Scientist: What surface does this binder cover on bacterial TsaE, the tRNA threonylcarbamoyladenosine biosynthesis protein?

The target sequence is: MSRKRSENPSPQQGEGEIAVGTVWHTQSPEETEAIGVWLAGQLQPDTLILVSGALGVGKTTLIRGLCRALGINEPIRSPTFTLVNEYTIRRPPTLAGLPLFHLDLYRIETAEQLRTLGLEELLERGGITVIEWGELLPALGFDYTPRHLWRITLQLQPDESRLIELVSG

The starting design, an 87-residue minibinder, is: GLTIRKQLEQIYDEARAELPEAAHERLDRIQEEFKQKMVNLLVRLLELEKGDPGDEEVQRRIAEVERRMAALLGQMRARIAALKAAQ

In silico complex, binder last:
Amino acid sequence: MSRKRSENPSPQQGEGEIAVGTVWHTQSPEETEAIGVWLAGQLQPDTLILVSGALGVGKTTLIRGLCRALGINEPIRSPTFTLVNEYTIRRPPTLAGLPLFHLDLYRIETAEQLRTLGLEELLERGGITVIEWGELLPALGFDYTPRHLWRITLQLQPDESRLIELVSG
Amino acid sequence: GLTIRKQLEQIYDEARAELPEAAHERLDRIQEEFKQKMVNLLVRLLELEKGDPGDEEVQRRIAEVERRMAALLGQMRARIAALKAAQ
Repeated sequence: MSRKRSENPSPQQGEGEIAVGTVWHTQSPEETEAIGVWLAGQLQPDTLILVSGALGVGKTTLIRGLCRALGINEPIRSPTFTLVNEYTIRRPPTLAGLPLFHLDLYRIETAEQLRTLGLEELLERGGITVIEWGELLPALGFDYTPRHLWRITLQLQPDESRLIELVSG
Repeated sequence: GLTIRKQLEQIYDEARAELPEAAHERLDRIQEEFKQKMVNLLVRLLELEKGDPGDEEVQRRIAEVERRMAALLGQMRARIAALKAAQ
């Protein structure tokens, strides 16, 4: 099972700041969504995805592409107020029937709030968990070691393109 | 008291109610910019709070970050005022 050996993303594009990651540059929402579709093809059960980024307009687009590829037909909306949205994955066969949890930690202030939310229990269900504002998770000191961890960073560039970086591990 | 994150959300909610639909995409971009600025400062604050609470340098840096977080309120209001004036 290959991780970052894709013939499309290349380490030689990311000098210095991308030692082991996969990097994309996108010029449109359609391209950003396509990255989400590609990422879904790399997923394994029990994967935690922490999404962070500068200025918005890319995170939800990426997540929609990922969810669409997993056969999630419901509208994908940021769970800003609900904190957690749950979906059922329909494809591929290796993931079918597992949950996808979509979280937004912007309003979380303490590790105790994460425990009250039941985050560890959600993670133990063995599905896919996607967390917006995911940089807050380690900063809050939440002690959990997932089987597969992805950190995805989106950065708006001066020309309005997006730099999208994936670091696994 | 009301947290600064909740105050940023209140500023956004009030502006959204006042602005025409045509301005909502630009207002949403302003909100996302300030949410990102706030989260960057909050991450720094949480890391500083892991330090020794009796350390005066740690406390000075915490106070500086908190001042910068509070300043975001005025900065967001100014950006929204500029958006309203452009309508």

Colleague: It covers the target's loops around Gly53, Tyr106 and Trp133, and a helical stretch from Glu135 to Leu140. The binder's second helix lies across this patch, while its first meets the Tyr106 loop. Structures and outcomes alike are computed rather than measured, and may be mistaken.

Scientist: Is K50L predicted to weaken or strengthen binding?

Colleague: It is predicted to weaken it greatly. The binder's Lys50, in helix 2, only grazes the target's Pro138 and Ala139, yet with leucine there is no reliable binding pose. So light a contact doesn't explain the loss.

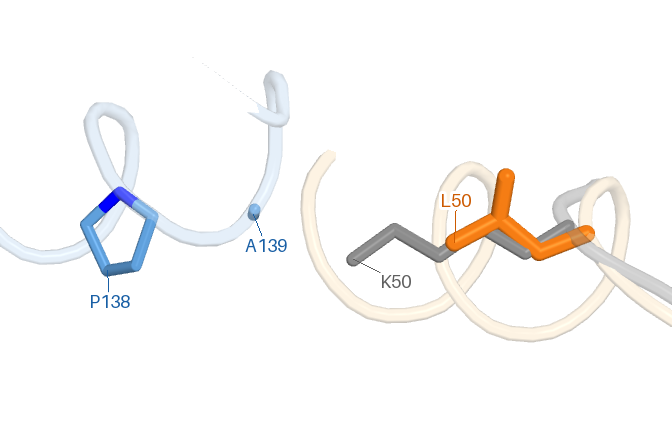
K50L overlaid on the earlier pose, with the old side chain gray, the new one orange, and the target's Pro138 and Ala139 blue. These views use one predicted model apiece and draw its polar contacts as dashes; the text counts only contacts that most of the models share.

Scientist: How would L8I+K50Y change the modelled engagement?

Colleague: Modelled engagement weakens sharply. The binder's Leu8, in helix 1, just brushes the target's Tyr106, and Lys50 is similarly peripheral. The variant has no dependable placement, and neither substitution can be blamed separately.

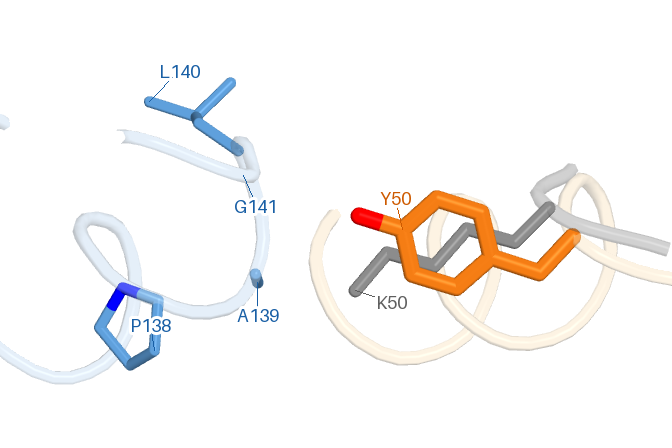
K50Y overlaid on the earlier pose, beside the target's Pro138, Ala139 and Leu140.

Scientist: Should I expect R5L to leave binding intact, or change it?

Colleague: Expect a large change for the worse. The binder's Arg5, in helix 1, rests against the target's Tyr106 and hydrogen-bonds to the backbone of Tyr106 and Ile108. A leucine side chain cannot make those bonds, which may be why no convincing complex emerges.

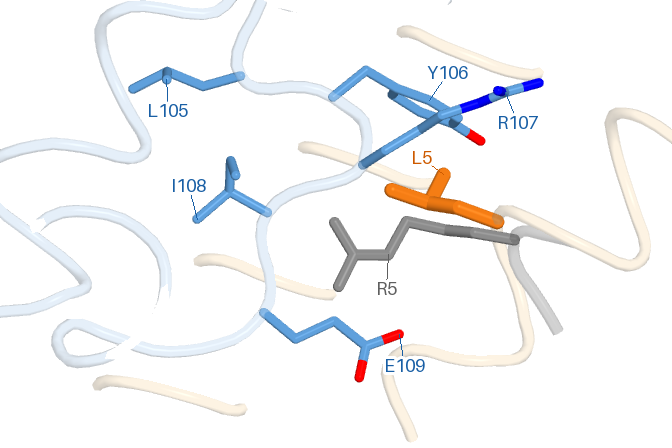
R5L overlaid on the earlier pose, with the target's Leu105 through Glu109.

Scientist: Would E9F+L46I strengthen the predicted grip?

Colleague: No, the predicted grip is far weaker, and the pose becomes uncertain. The binder's Glu9, in helix 1, forms a salt bridge with the target's Arg107, which phenylalanine cannot do. Its Leu46, in helix 2, sits against the target's Ala139 and Leu140, where isoleucine, branching nearer the backbone, might fit poorly. Either substitution could be responsible.

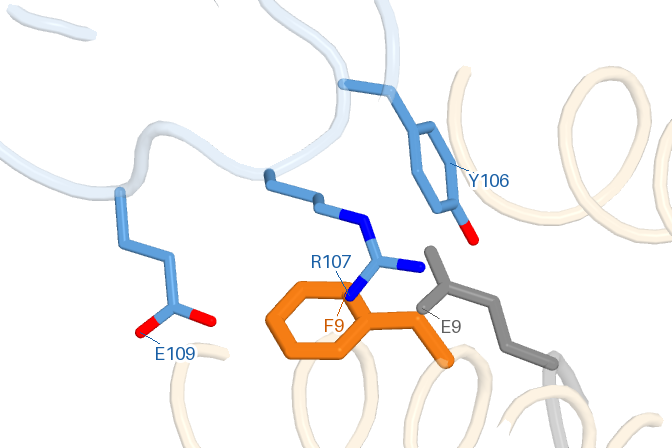
E9F with the target's Tyr106, Arg107 and Glu109.

Scientist: Does L42F weaken or strengthen computed binding?

Colleague: It strengthens computed binding, and this becomes the working design. The binder's Leu42, in helix 2, contacts the target's Leu136. Phenylalanine keeps that contact and also reaches the target's Glu109. The larger ring probably fills more of the space between the target's helix and loop while remaining a hydrophobic partner for Leu136.

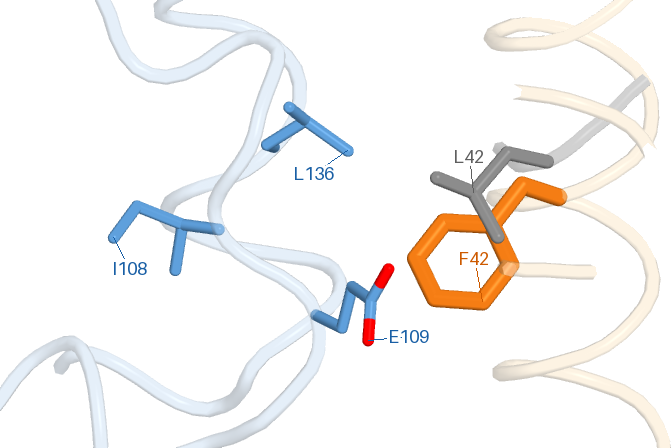
L42F with the target's Ile108, Glu109 and Leu136.

Scientist: How would R5P change that design's predicted engagement?

Colleague: Predicted engagement falls steeply, leaving no trustworthy pose. Proline cannot reproduce arginine's hydrogen bonds to the target's Tyr106 loop, and it tends to disrupt helices. Since leucine also fares badly here, losing arginine's long, polar side chain is a plausible common cause.

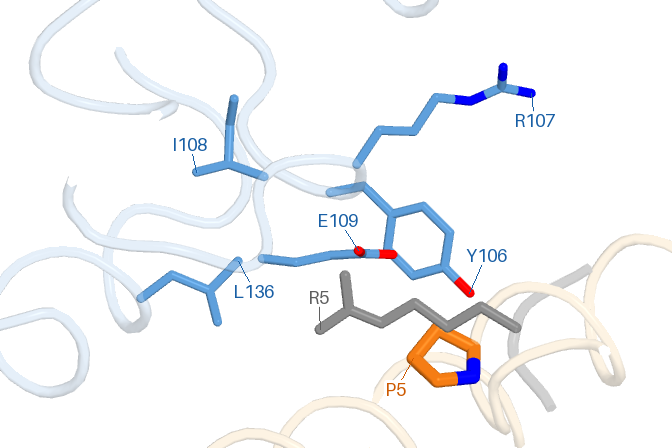
R5P overlaid on the earlier pose, with the target's Tyr106 through Glu109 and Leu136.

Scientist: Should I expect binding to stay intact with E32R?

Colleague: Expect a change for the worse. The binder's Glu32, in helix 2, lies against the target's Gly56, and arginine touches the neighbouring Leu55 as well. A close approach of like charges, between the binder's Arg29 and the target's Arg162, also disappears. Both changes look helpful, so the contacts don't account for the result.

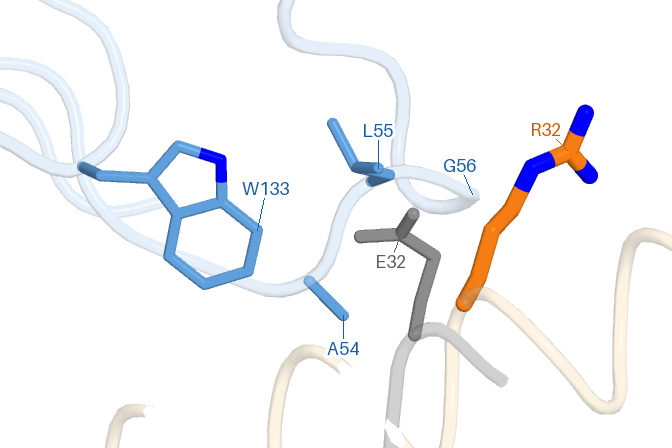
E32R with the target's Ala54, Leu55, Gly56 and Trp133.

Scientist: Would V43K strengthen the modelled grip?

Colleague: No, it greatly weakens the modelled grip. In the working design, Val43 in helix 2 nestles against the target's Ala139. With lysine the binder has no clear placement, perhaps because a long, charged chain is hard to accommodate at a small nonpolar contact.

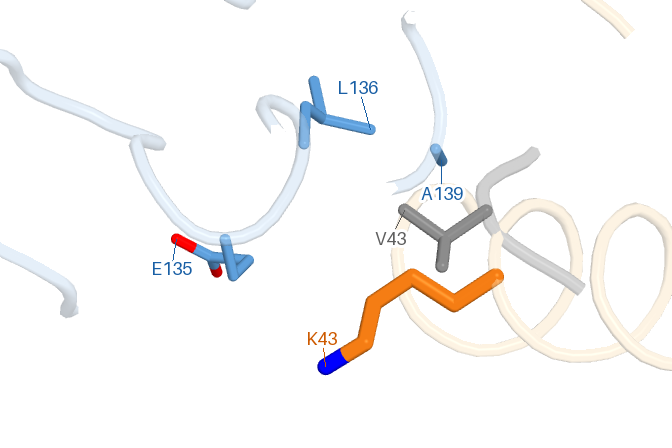
V43K with the target's Glu135, Leu136 and Ala139.

Scientist: Does E32M weaken or strengthen predicted binding?

Colleague: Neither; predicted binding is about steady. Methionine keeps the contact with the target's Gly56 and adds Ala54 and Trp133. Touching more of the target brings no evident gain here, and the working design keeps Glu32.

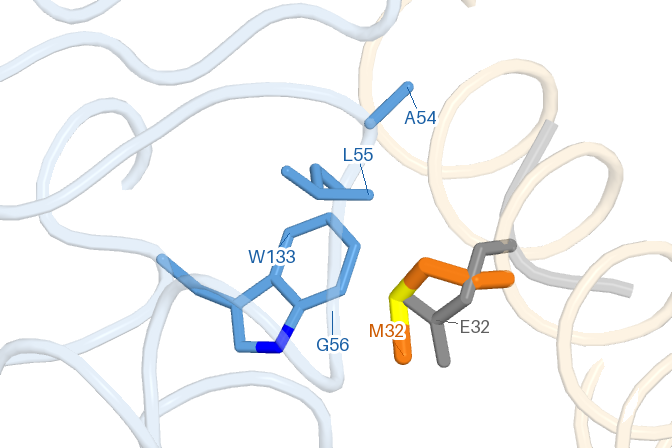
E32M with the target's Ala54, Leu55, Gly56 and Trp133.

Scientist: How would R5L+F42T change computed engagement?

Colleague: Computed engagement is much weaker, with no credible pose. Leucine gives up the arginine that bonds to the target's loop backbone, and threonine is probably too small to span the target's Glu109 and Leu136 as Phe42 does. R5L is already very damaging alone in the starting design, so this step says little about threonine itself.

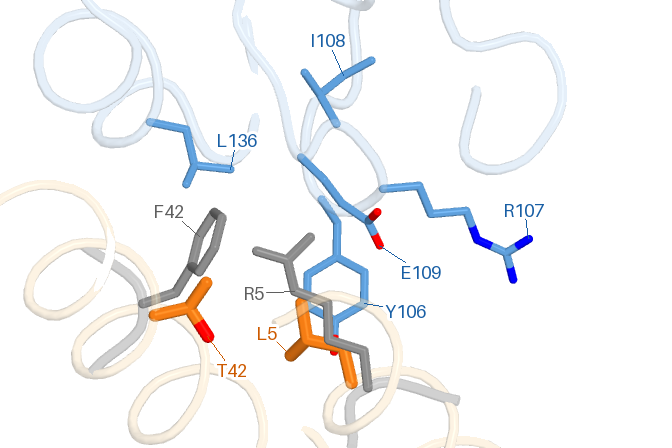
R5L+F42T overlaid on the earlier pose, with the target's Tyr106 through Glu109 and Leu136.

Scientist: Should I expect V43E to leave binding intact, or change it?

Colleague: Expect it to become much worse. Glutamate replaces the valine facing the target's Ala139, and the complex can no longer be placed reliably. Repulsion from the target's Glu135 is conceivable, but lysine fails too. The inference that fits both is that this position prefers something compact and uncharged.

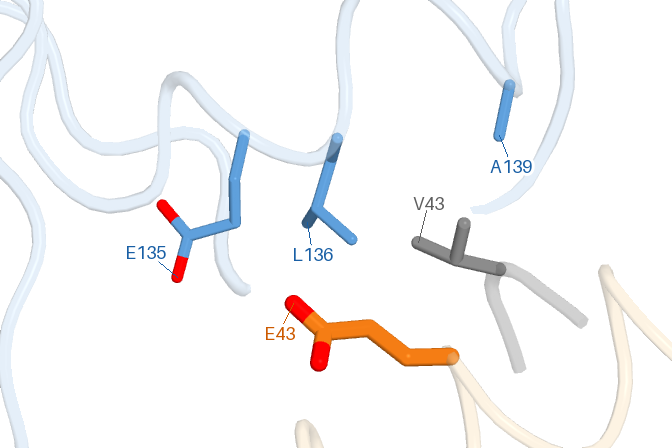
V43E with the target's Glu135, Leu136 and Ala139.

Scientist: Would K35L tighten the predicted grip?

Colleague: No, the predicted grip loosens drastically, and the pose is left in doubt. The binder's Lys35, in helix 2, lies against the target's Tyr106 and Trp133. Aromatic rings can favor both lysine's long carbon chain and its positive tip, so leucine may lack the reach, the charge or both.

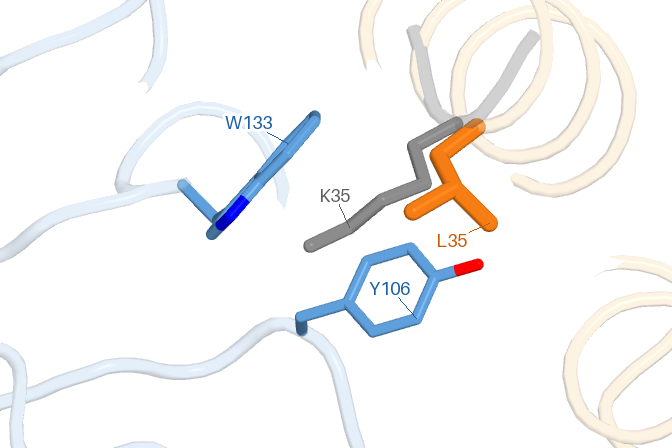
K35L overlaid on the earlier pose, with the target's Tyr106 and Trp133.

Scientist: Does R29H+L46F weaken or strengthen modelled binding?

Colleague: It weakens modelled binding severely, with no well-defined complex. The binder's Arg29, in helix 2, makes a salt bridge with the target's Glu160, though it also sits near the positive Arg162. Histidine, shorter and mostly neutral, would probably lose that bridge. Phenylalanine in place of Leu46 might crowd the target's Ala139 and Leu140. The two effects can't be separated.

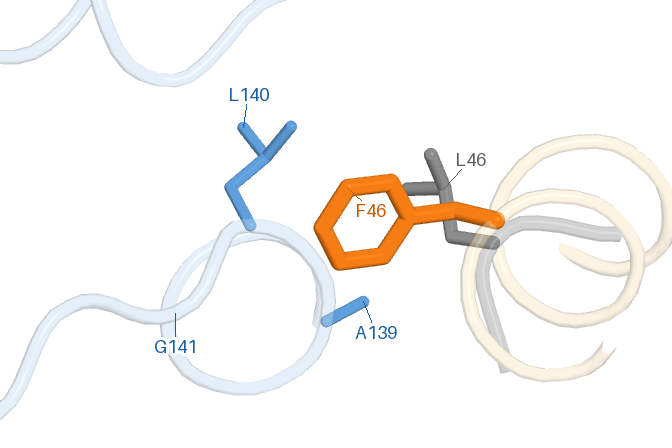
L46F overlaid on the earlier pose, with the target's Ala139, Leu140 and Gly141.

Scientist: How would L2N+D55S change predicted engagement?

Colleague: It strengthens predicted engagement, and both substitutions join L42F in the working design. The binder's Leu2, at the start of helix 1, simply rests on the target's Glu109. Asparagine keeps that contact and hydrogen-bonds to Glu109 through both side chain and backbone. Binder position 55, in a loop, has no consistent target contact before or after.

Elsewhere, the binder's Met38 now meets the target's Tyr106. Its Arg5 loses the bonds to the backbone of the target's Tyr106 and Ile108, and lies against Arg107 despite their like charges. A polar partner for Glu109 is an appealing explanation for the gain, but neither substitution is tested alone.

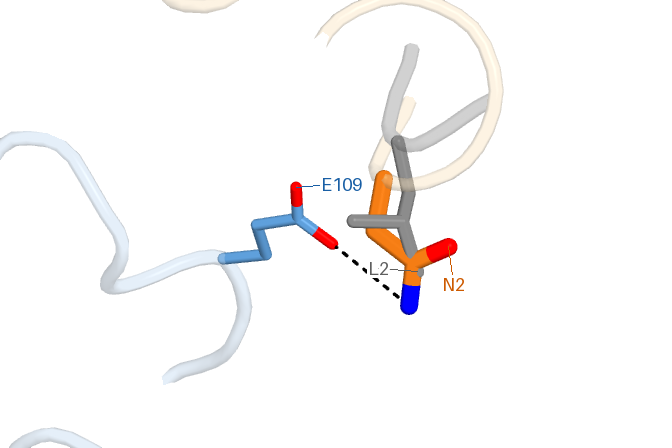
L2N with the target's Glu109.

Scientist: Should I expect N2G+E32L to preserve binding, or change it?

Colleague: Expect a major change for the worse. Glycine at binder position 2 loses the hold on the target's Glu109, while leucine at 32 touches the target's Leu55 as well as Gly56. The binder's Arg5 leaves the target's Arg107 and regains its bond to the Tyr106 backbone. The binder's Met38 parts from that tyrosine, and its Gln36 picks up the target's Gly53. Losing the Glu109 bonds plausibly matters, though the leucine may contribute.

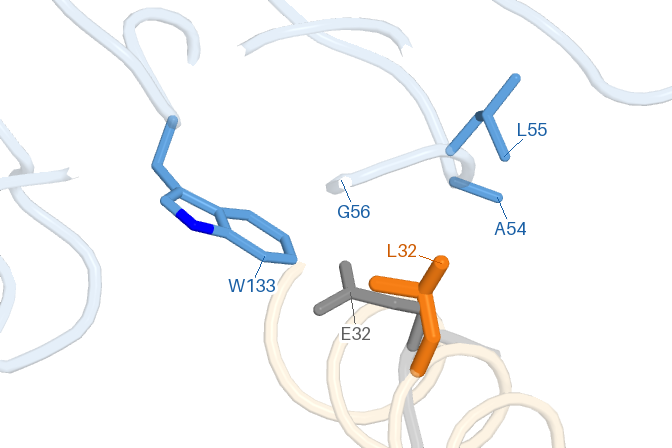
E32L with the target's Ala54, Leu55, Gly56 and Trp133.

Scientist: Would L73I strengthen the computed grip?

Colleague: No, computed binding stays roughly where it was. Binder position 73, in helix 3, makes no lasting contact with the target as either residue, which fits a neutral result for so conservative a substitution. Leu73 stays.

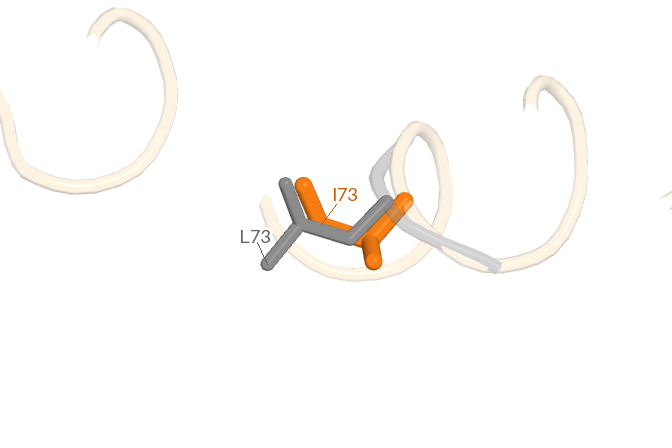
L73I, with no target residue near enough to be drawn.

Scientist: Which design comes out best overall?

Colleague: The one carrying L2N+L42F+D55S. It is predicted to bind far better than the starting design, with a confidently modelled interface.

Its sequence is: GNTIRKQLEQIYDEARAELPEAAHERLDRIQEEFKQKMVNLFVRLLELEKGDPGSEEVQRRIAEVERRMAALLGQMRARIAALKAAQ

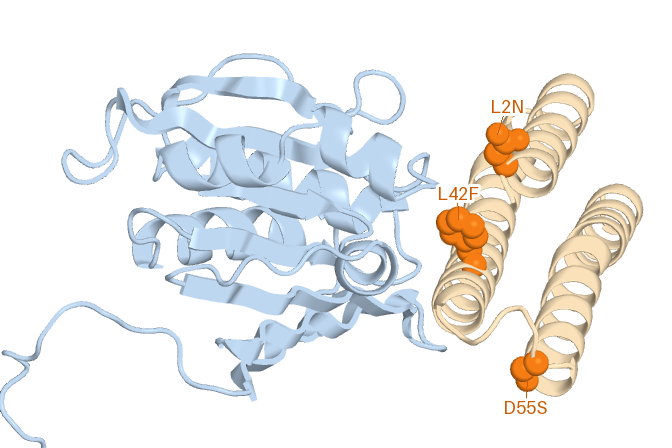
The whole final complex, with the target pale blue, the binder pale orange, and side chains that differ from the start as orange spheres.

Scientist: So what does this target want from a binder?

Colleague: The predictions favor a helix with a nonpolar face against the target's Leu136 and its neighbours. On the binder, that means an aromatic ring at 42, compact valine at 43 and probably leucine at 46, although 46 is only ever changed alongside another position. The target's Tyr106 and Trp133 appear to suit the binder's long, positive Lys35. The binder's Val39 touches both rings, its Met38 touches the tyrosine, and its Gln36 hydrogen-bonds to the target's Glu135, but those three are untested.

Around that core, the predictions favor polar partners. The binder's Asn2 hydrogen-bonds to the target's Glu109, and in the final design its Arg5 forms a salt bridge with that same residue. The binder's Glu9 and Arg29 pair with the target's Arg107 and Glu160 respectively. Of these four binder positions, only 5 is tested alone.

The predictions argue against either charge at binder position 43, leucine or proline at 5, arginine at 32, and leucine at 35 or even at the lightly touching 50. They favor added nonpolar bulk at 42, where the contact is already hydrophobic, with the surrounding charged and hydrogen-bonding side chains kept in place.